The chemical problem at this site is how to cover an exposed greasy surface while satisfying the charges around it. The target, dTDP-4-dehydrorhamnose 3,5-epimerase from Phapecoctavirus, presents nonpolar side chains on strands, loops and a short helix, bordered by both acids and arginines. The binder is a helical miniprotein of 93 residues. All structures and binding effects described here are predictions from modelling and are not experimental results.

Target sequence: MKVEKTKIEGAVIIKPDVYKDDRGFFLETYNEQKYEDIIGRQTFVQDNMSKSNFGVLRGMHFQTNNPQGKLVRCVSGEVLDFAVDLRKDSPTYGAWDGVVLRARHHTQFWLPPGLAHGFIVLSMDAIFEYKCTTPYDPSSEQSLRWDDPDIGIDWGFDMIFDEDFKPILSTKDAMAKSFQQLRSEGVC

Starting binder: MEELKRRFKELVRRLVEEFRRARDKNEALREAVREAIRFAAEELGEERDEYSQYEDMAERIRGYSDDEKLRYLLLAFPLLGALIAFKYRKRQQ

In silico complex, binder last:
Amino acid sequence: MKVEKTKIEGAVIIKPDVYKDDRGFFLETYNEQKYEDIIGRQTFVQDNMSKSNFGVLRGMHFQTNNPQGKLVRCVSGEVLDFAVDLRKDSPTYGAWDGVVLRARHHTQFWLPPGLAHGFIVLSMDAIFEYKCTTPYDPSSEQSLRWDDPDIGIDWGFDMIFDEDFKPILSTKDAMAKSFQQLRSEGVC
Amino acid sequence: MEELKRRFKELVRRLVEEFRRARDKNEALREAVREAIRFAAEELGEERDEYSQYEDMAERIRGYSDDEKLRYLLLAFPLLGALIAFKYRKRQQ
């Protein structure tokens, strides 16, 4: 099992061992004892799955009162996945990092509690699965704007030839608060 | 990065123009995707199969209308550009 550090304290990329033969493949997508040395002691209480179409951007999502640790992976397709460190006491507060999550590579991304998470779909569609350390709490759900200028996530959209390109967003994600607004409200 | 952006934008603009002019839209679509993948692989020193999802998408939409194929190119090229920029900048760190 290979583990790569990110720019965000405690957020890591995990590449599980995959056993392949002519019939297919096998891997452990989570093993408590093996993962404890990597992500610490975690209790995962909720697993989620989503499917998103080509060009859809979801994020940047987090929960304030019940912050979630997330172990995420792309089950089908490919996404460009990002995290932002919103932990006030973190040595990497305000940093972001990203990873290509491609289903055929089985790469995982561990986000400790207190990070905002988002992605853009690069394949025809993508099925995204993640384990959470706390349940979904809609009353404490918050969003950081994906294009916030102070965080400055480099989605790479400046490579576009069409100045009008925009990812496909929900209204909620398109109208999310800036980092400045969230800080002024005491949220992060 | 500025020179990379310029070359990618020129390539993509040419490929879209060639698609619009082409009689055989399926062949033009396939060629446009192959040329864009070649650019990405060469610029990043990667194997072309790292970008096979774009060829797979082009094959899946061969039965779509000409307008739908064009819409896919106009979305796919910016997303490929984003991936190129992400990987290029990641390697500069």

The binder lays helix 4 across the site, flanked by helices 1 and 3. Each step mutates the best design so far. Mutated residues are always the binder's, and the partners named for them are the target's.

## Step 1: Y72L

Tyr72, in helix 4, rests against the target's Phe54. When Y72L is applied, contact with the target should strengthen, and the mutation is kept. Leucine still meets Phe54, while the binder's Arg60 gains a salt bridge to Asp125. The smaller side chain may let the neighbouring helices settle differently.

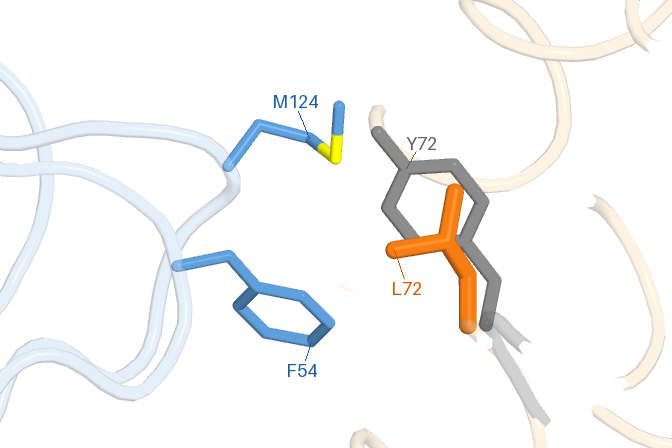
Y72L beside the target's Phe54 and Met124, with the old side chain gray, the new one orange and target residues blue. Throughout, dashed lines are the polar contacts of just the one model drawn; the text follows the consensus of the predictions, so the two can differ.

## Step 2: F77L

Phe77, in helix 4, only grazes the target's Ile160. On a quick pass, F77L seems to hurt predicted binding and is dropped. Leucine makes no lasting contact, and the binder's Lys9 loses Met159, Ile160 and Asp162. The ring may help hold helix 1 in position.

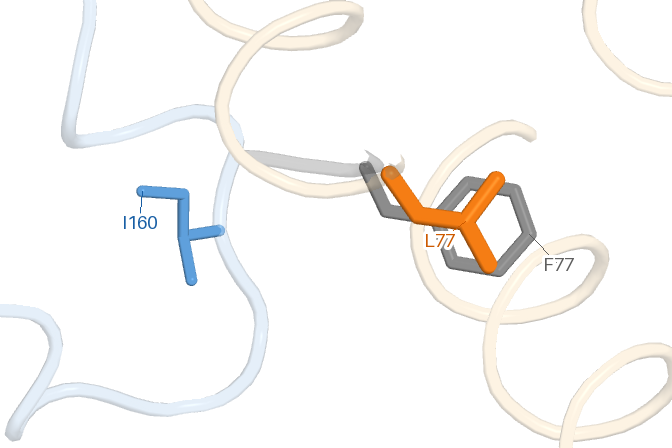
F77L with the target's Ile160.

## Step 3: D49S

Asp49, in helix 3, makes a backbone hydrogen bond with the target's Arg104. The computed binding verdict on D49S is steady, and aspartate stays. Serine keeps the bond, which probably explains the tolerance, since a main-chain interaction needs no particular side chain.

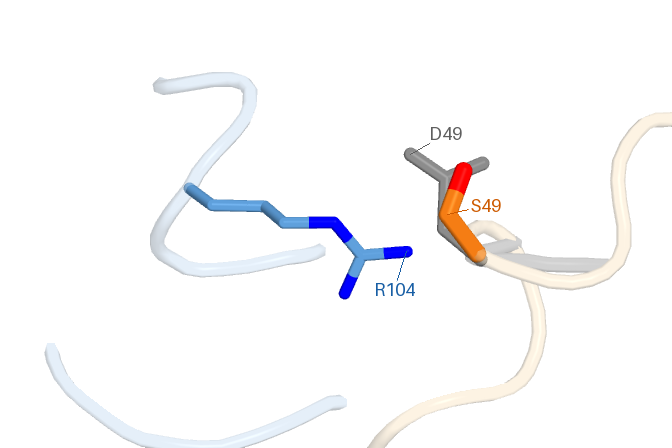
D49S with the target's Arg104.

## Step 4: E50K

Glu50, in helix 3, forms salt bridges with the target's Arg102 and Arg104, and a backbone hydrogen bond with Arg102. Under E50K, predicted affinity goes down, so glutamate stays. Lysine has only a backbone bond to Arg104. The likely cost is trading two ion pairs for a positive charge near two arginines.

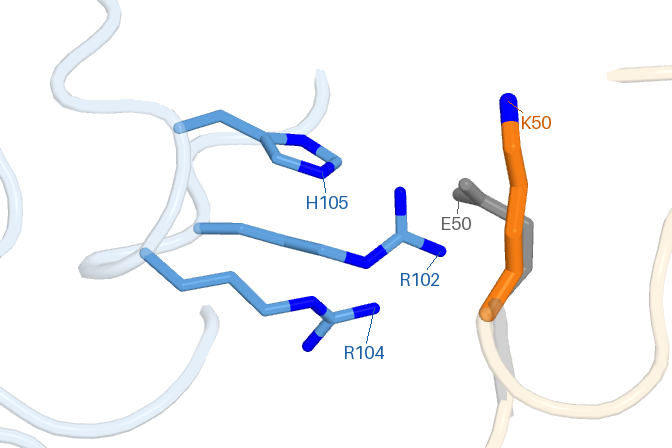
E50K with the target's Arg102, Arg104 and His105.

## Step 5: K9R

Lys9, in helix 1, lies against the target's Met159 and Ile160 and pairs with Asp162. In modelled binding, the K9R variant is improved and becomes the best design so far. Arginine keeps those contacts and adds hydrogen bonds to the backbone of Asp158, Met159 and Ile160. Its guanidinium group, with several donors, seems well suited to the carbonyls exposed at the end of this short target helix.

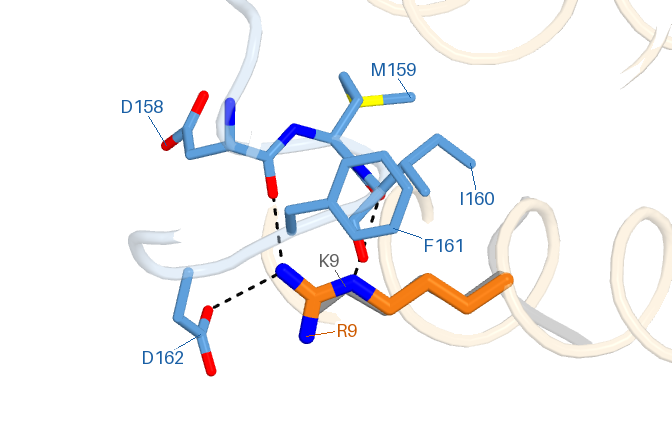
K9R with the target's Asp158 through Asp162.

## Step 6: L75R and P78T

In helix 4, Leu75 touches the target's Phe54, Gly55 and Phe165, while Pro78 touches Phe161 and Phe165. With L75R and P78T applied, binding should strengthen, and both are carried forward. Arg75 lies along Phe54 and Ile168 and hydrogen-bonds to the Phe54 backbone, while Thr78 meets Phe157 and Phe165. The binder's Asp49 also gains a salt bridge to Arg104. The new polar anchor may help, as may removing a proline from the helix, but the two effects cannot be separated.

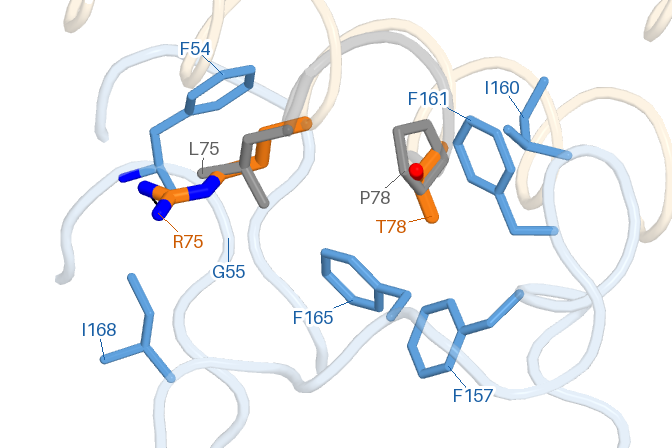
L75R and P78T among the target's Phe54, Phe157, Phe161, Phe165 and Ile168.

## Step 7: R9F and D56N

Arg9 holds the target's Asp158 to Ile160 backbone and pairs with Asp162, while Asp56, in helix 3, brushes Met124. At first look, R9F with D56N seems to hurt predicted binding, and neither is kept. Phe9 covers Met159, Ile160 and Phe161 but offers no side-chain hydrogen bonds or charge, and Asn56 makes no stable contact. Losing arginine's polar network is the likelier cause, though it is not isolated.

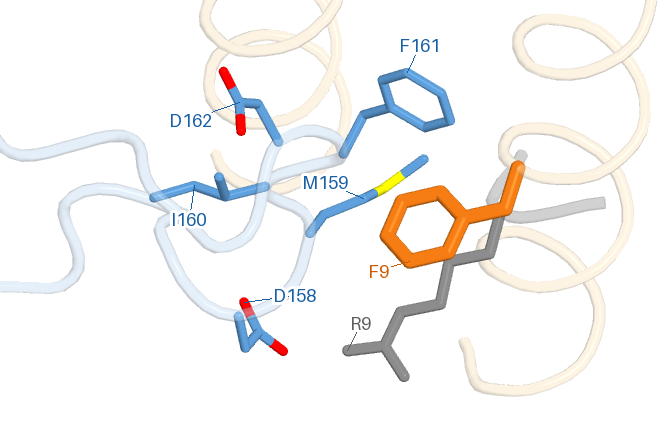
R9F with the target's Asp158 through Asp162.

## Step 8: L79R

Leu79, in the middle of helix 4, nestles among the target's Phe54, Ile120 and Leu122. The computed verdict on L79R is much worsened binding, and it is rejected. Arginine pairs with the target's Glu78, but it approaches the like-charged Arg102, gives up Phe54 and Ile120, and the binder shifts on the site. One salt bridge apparently cannot repay the disruption of this nonpolar cluster.

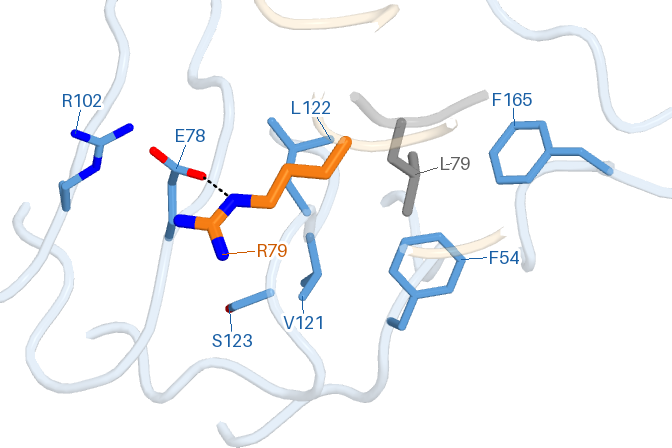
L79R with the target's Phe54, Glu78, Arg102 and Leu122.

## Step 9: I61A

Ile61, in helix 3, touches the target's Met124. Under I61A, expected affinity falls sharply, so isoleucine stays. Alanine no longer reaches Met124, and the binder's Asp49 and Ser52 lose hydrogen bonds to Arg102. So large an effect suggests that isoleucine also braces helix 3.

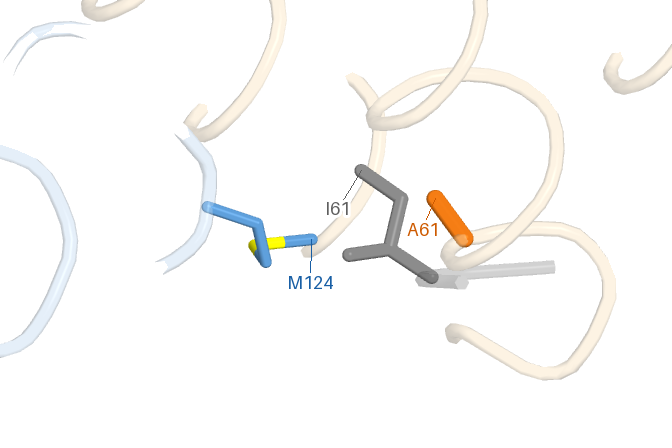
I61A with the target's Met124.

## Step 10: D49N and L83I

Asp49 now pairs with the target's Arg104 and has a backbone bond to Arg102, while Leu83, in helix 4, touches Val100 and Leu122. Binding-wise, the variant with D49N and L83I is predicted to be about unchanged, and it is not adopted. Asn49 hydrogen-bonds to Arg104. Ile83 keeps only Leu122, but the binder's Lys87 picks up Val100. Gains and losses plausibly cancel.

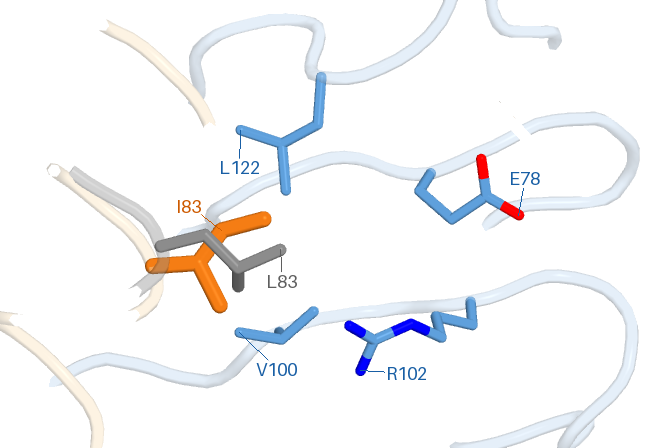
L83I with the target's Val100, Arg102 and Leu122.

## Step 11: R89Q

Arg89, late in helix 4, forms a salt bridge with the target's Asp154. When R89Q is applied, binding should persist much as before, and arginine is retained. Glutamine hydrogen-bonds to the same aspartate, suggesting that a neutral donor suffices at this edge.

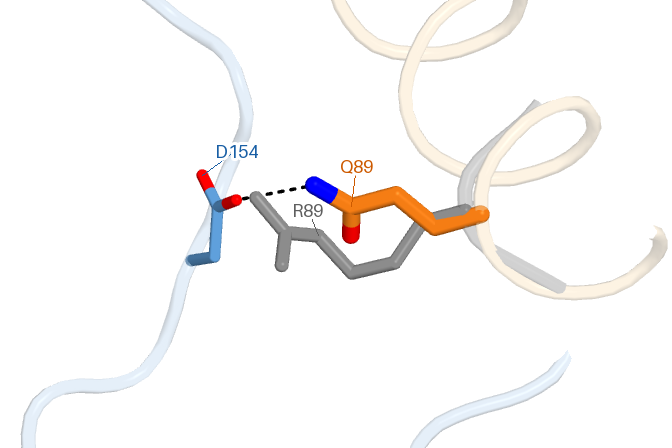
R89Q with the target's Asp154.

## Step 12: G81K and A85G

In helix 4, Gly81 skims the target's Gly156 and Met159, and Ala85 touches Met159. G81K with A85G appears to hurt modelled binding badly, and both are discarded. Lys81 pairs with Asp158, but Gly85 loses its contact and the binder's Phe8 parts from Met159 and Ile160. Lysine may crowd a close fit, glycine may loosen the helix, or both.

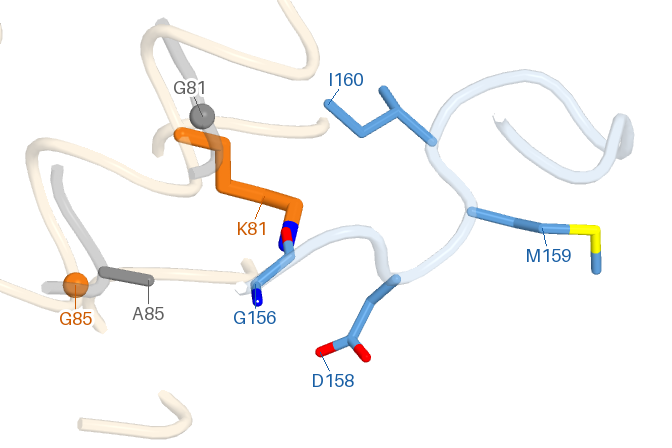
G81K and A85G with the target's Gly156, Asp158, Met159 and Ile160.

## Step 13: K5H and R75T

Lys5, in helix 1, pairs with the target's Asp158 and touches Met159, while Arg75 engages Phe54 and Ile168. The predicted verdict on K5H with R75T is worsened binding, so neither is kept. His5 touches both partners without the salt bridge. Thr75 still meets Phe54 but loses the backbone bond and Ile168. Either loss could be responsible.

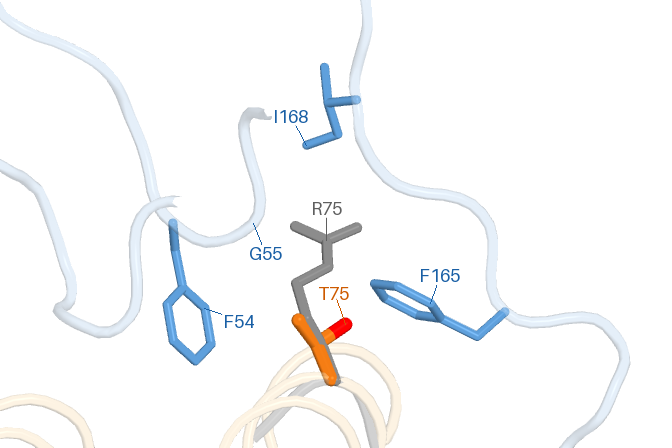
R75T with the target's Phe54, Gly55, Phe165 and Ile168.

## Step 14: M57V and L72V

Met57, in helix 3, touches the target's Phe54 and Met124, and Leu72 touches Phe54. Under M57V and L72V, computed affinity holds roughly steady, and the pair is not adopted. Both valines keep these partners, although the binder's Arg75 loses its bond to the Phe54 backbone. Smaller nonpolar groups seem adequate in this combination.

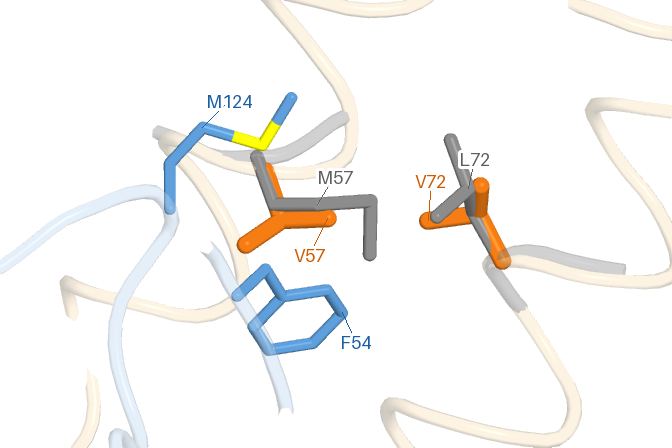
M57V and L72V with the target's Phe54 and Met124.

## Step 15: R23D and R75K

Arg23 sits in a binder loop with no persistent target contact, while Arg75 lies against the target's Phe54 and Ile168. Predicted binding is impaired in the variant with R23D and R75K, which is set aside. Asp23 makes no contact either. Lys75 keeps Phe54 and its backbone bond but loses Ile168. Arginine's reach may matter, although the charge reversal in the loop could also contribute.

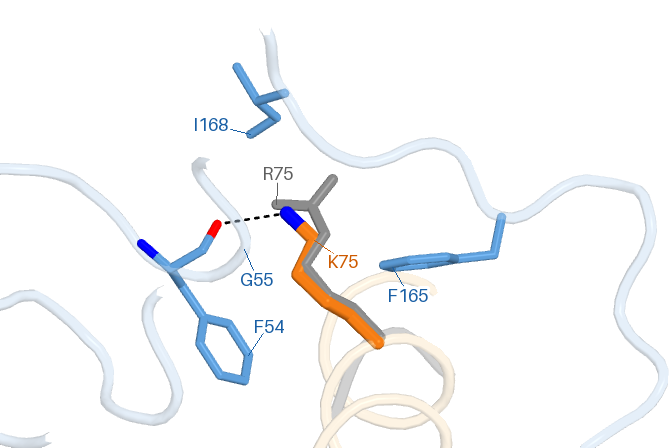
R75K with the target's Phe54, Gly55, Phe165 and Ile168.

## Step 16: K5R

Lys5 pairs with the target's Asp158 and leans on Met159. With K5R applied, binding should stay about the same, and lysine remains. Arginine reproduces both interactions, so either long cation appears to serve.

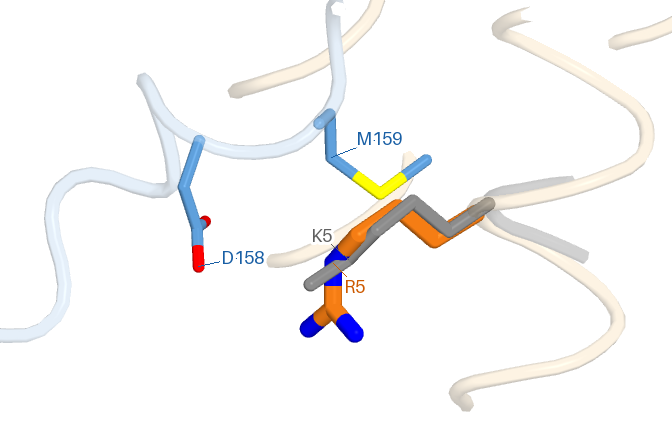
K5R with the target's Asp158 and Met159.

## Step 17: L72I

Leu72 rests on the target's Phe54. On a quick pass, L72I seems to hurt predicted binding and is dropped. Isoleucine still touches Phe54, while the binder's Phe77 loses Ile160. The contacts do not clearly explain the decline, and branching near the backbone is a doubtful cause, since valine was tolerated alongside M57V.

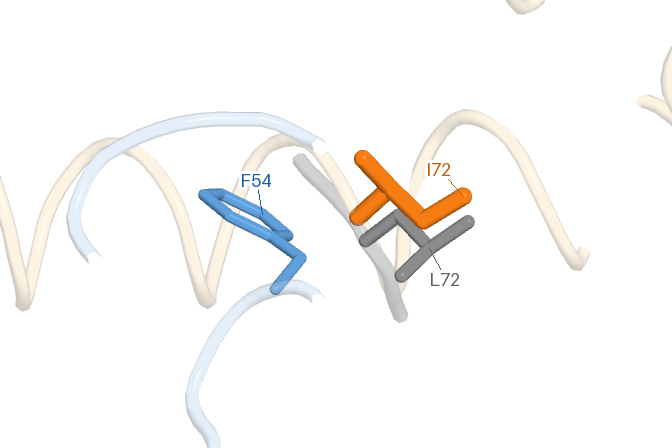
L72I with the target's Phe54.

## What the target wants

The best design overall comes from step 6 and carries K9R, Y72L, L75R and P78T. It is predicted to bind far better than the starting design, with a confidently modelled interface.

Final binder: MEELKRRFRELVRRLVEEFRRARDKNEALREAVREAIRFAAEELGEERDEYSQYEDMAERIRGYSDDEKLRLLLRAFTLLGALIAFKYRKRQQ

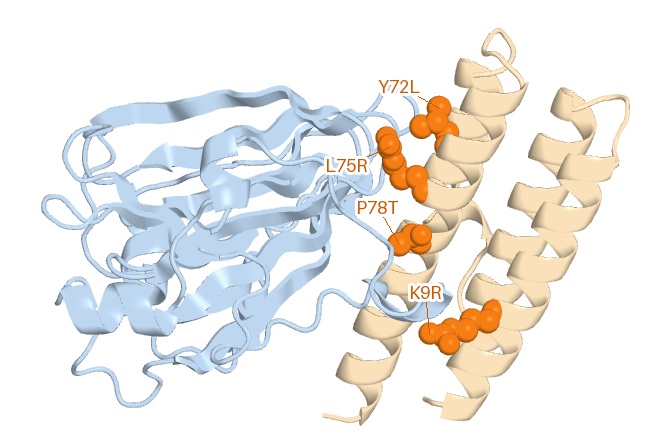
The final complex, with the target pale blue, the binder pale orange and side chains that differ from the start as orange spheres.

The predictions favor a nonpolar centre. The binder's Leu79 fits among the target's Phe54, Ile120 and Leu122, Ile61 covers Met124, and Leu72 meets Phe54. Phe77 appears to support the contacts around the target's Ile160. The binder's Phe86, never varied, spans the strands at Leu80, Phe82 and Gly98 to Val100.

Around this centre, they favor matched polar groups on the binder: arginine at 9 for the target's Asp158 to Ile160 backbone and Asp162, an acid at 50 facing Arg102, and lysine or arginine at 5 facing Asp158. Arg75, together with Thr78, suits the surface from Phe54 to Ile168. Binder positions 49 and 89 accept neutral polar residues.

The predictions disfavor a charge at binder position 79, a cation at 50, smaller side chains at 61 or 77, isoleucine at 72, and lysine at 81 combined with glycine at 85. In these models, a new salt bridge does not make up for disturbed nonpolar packing.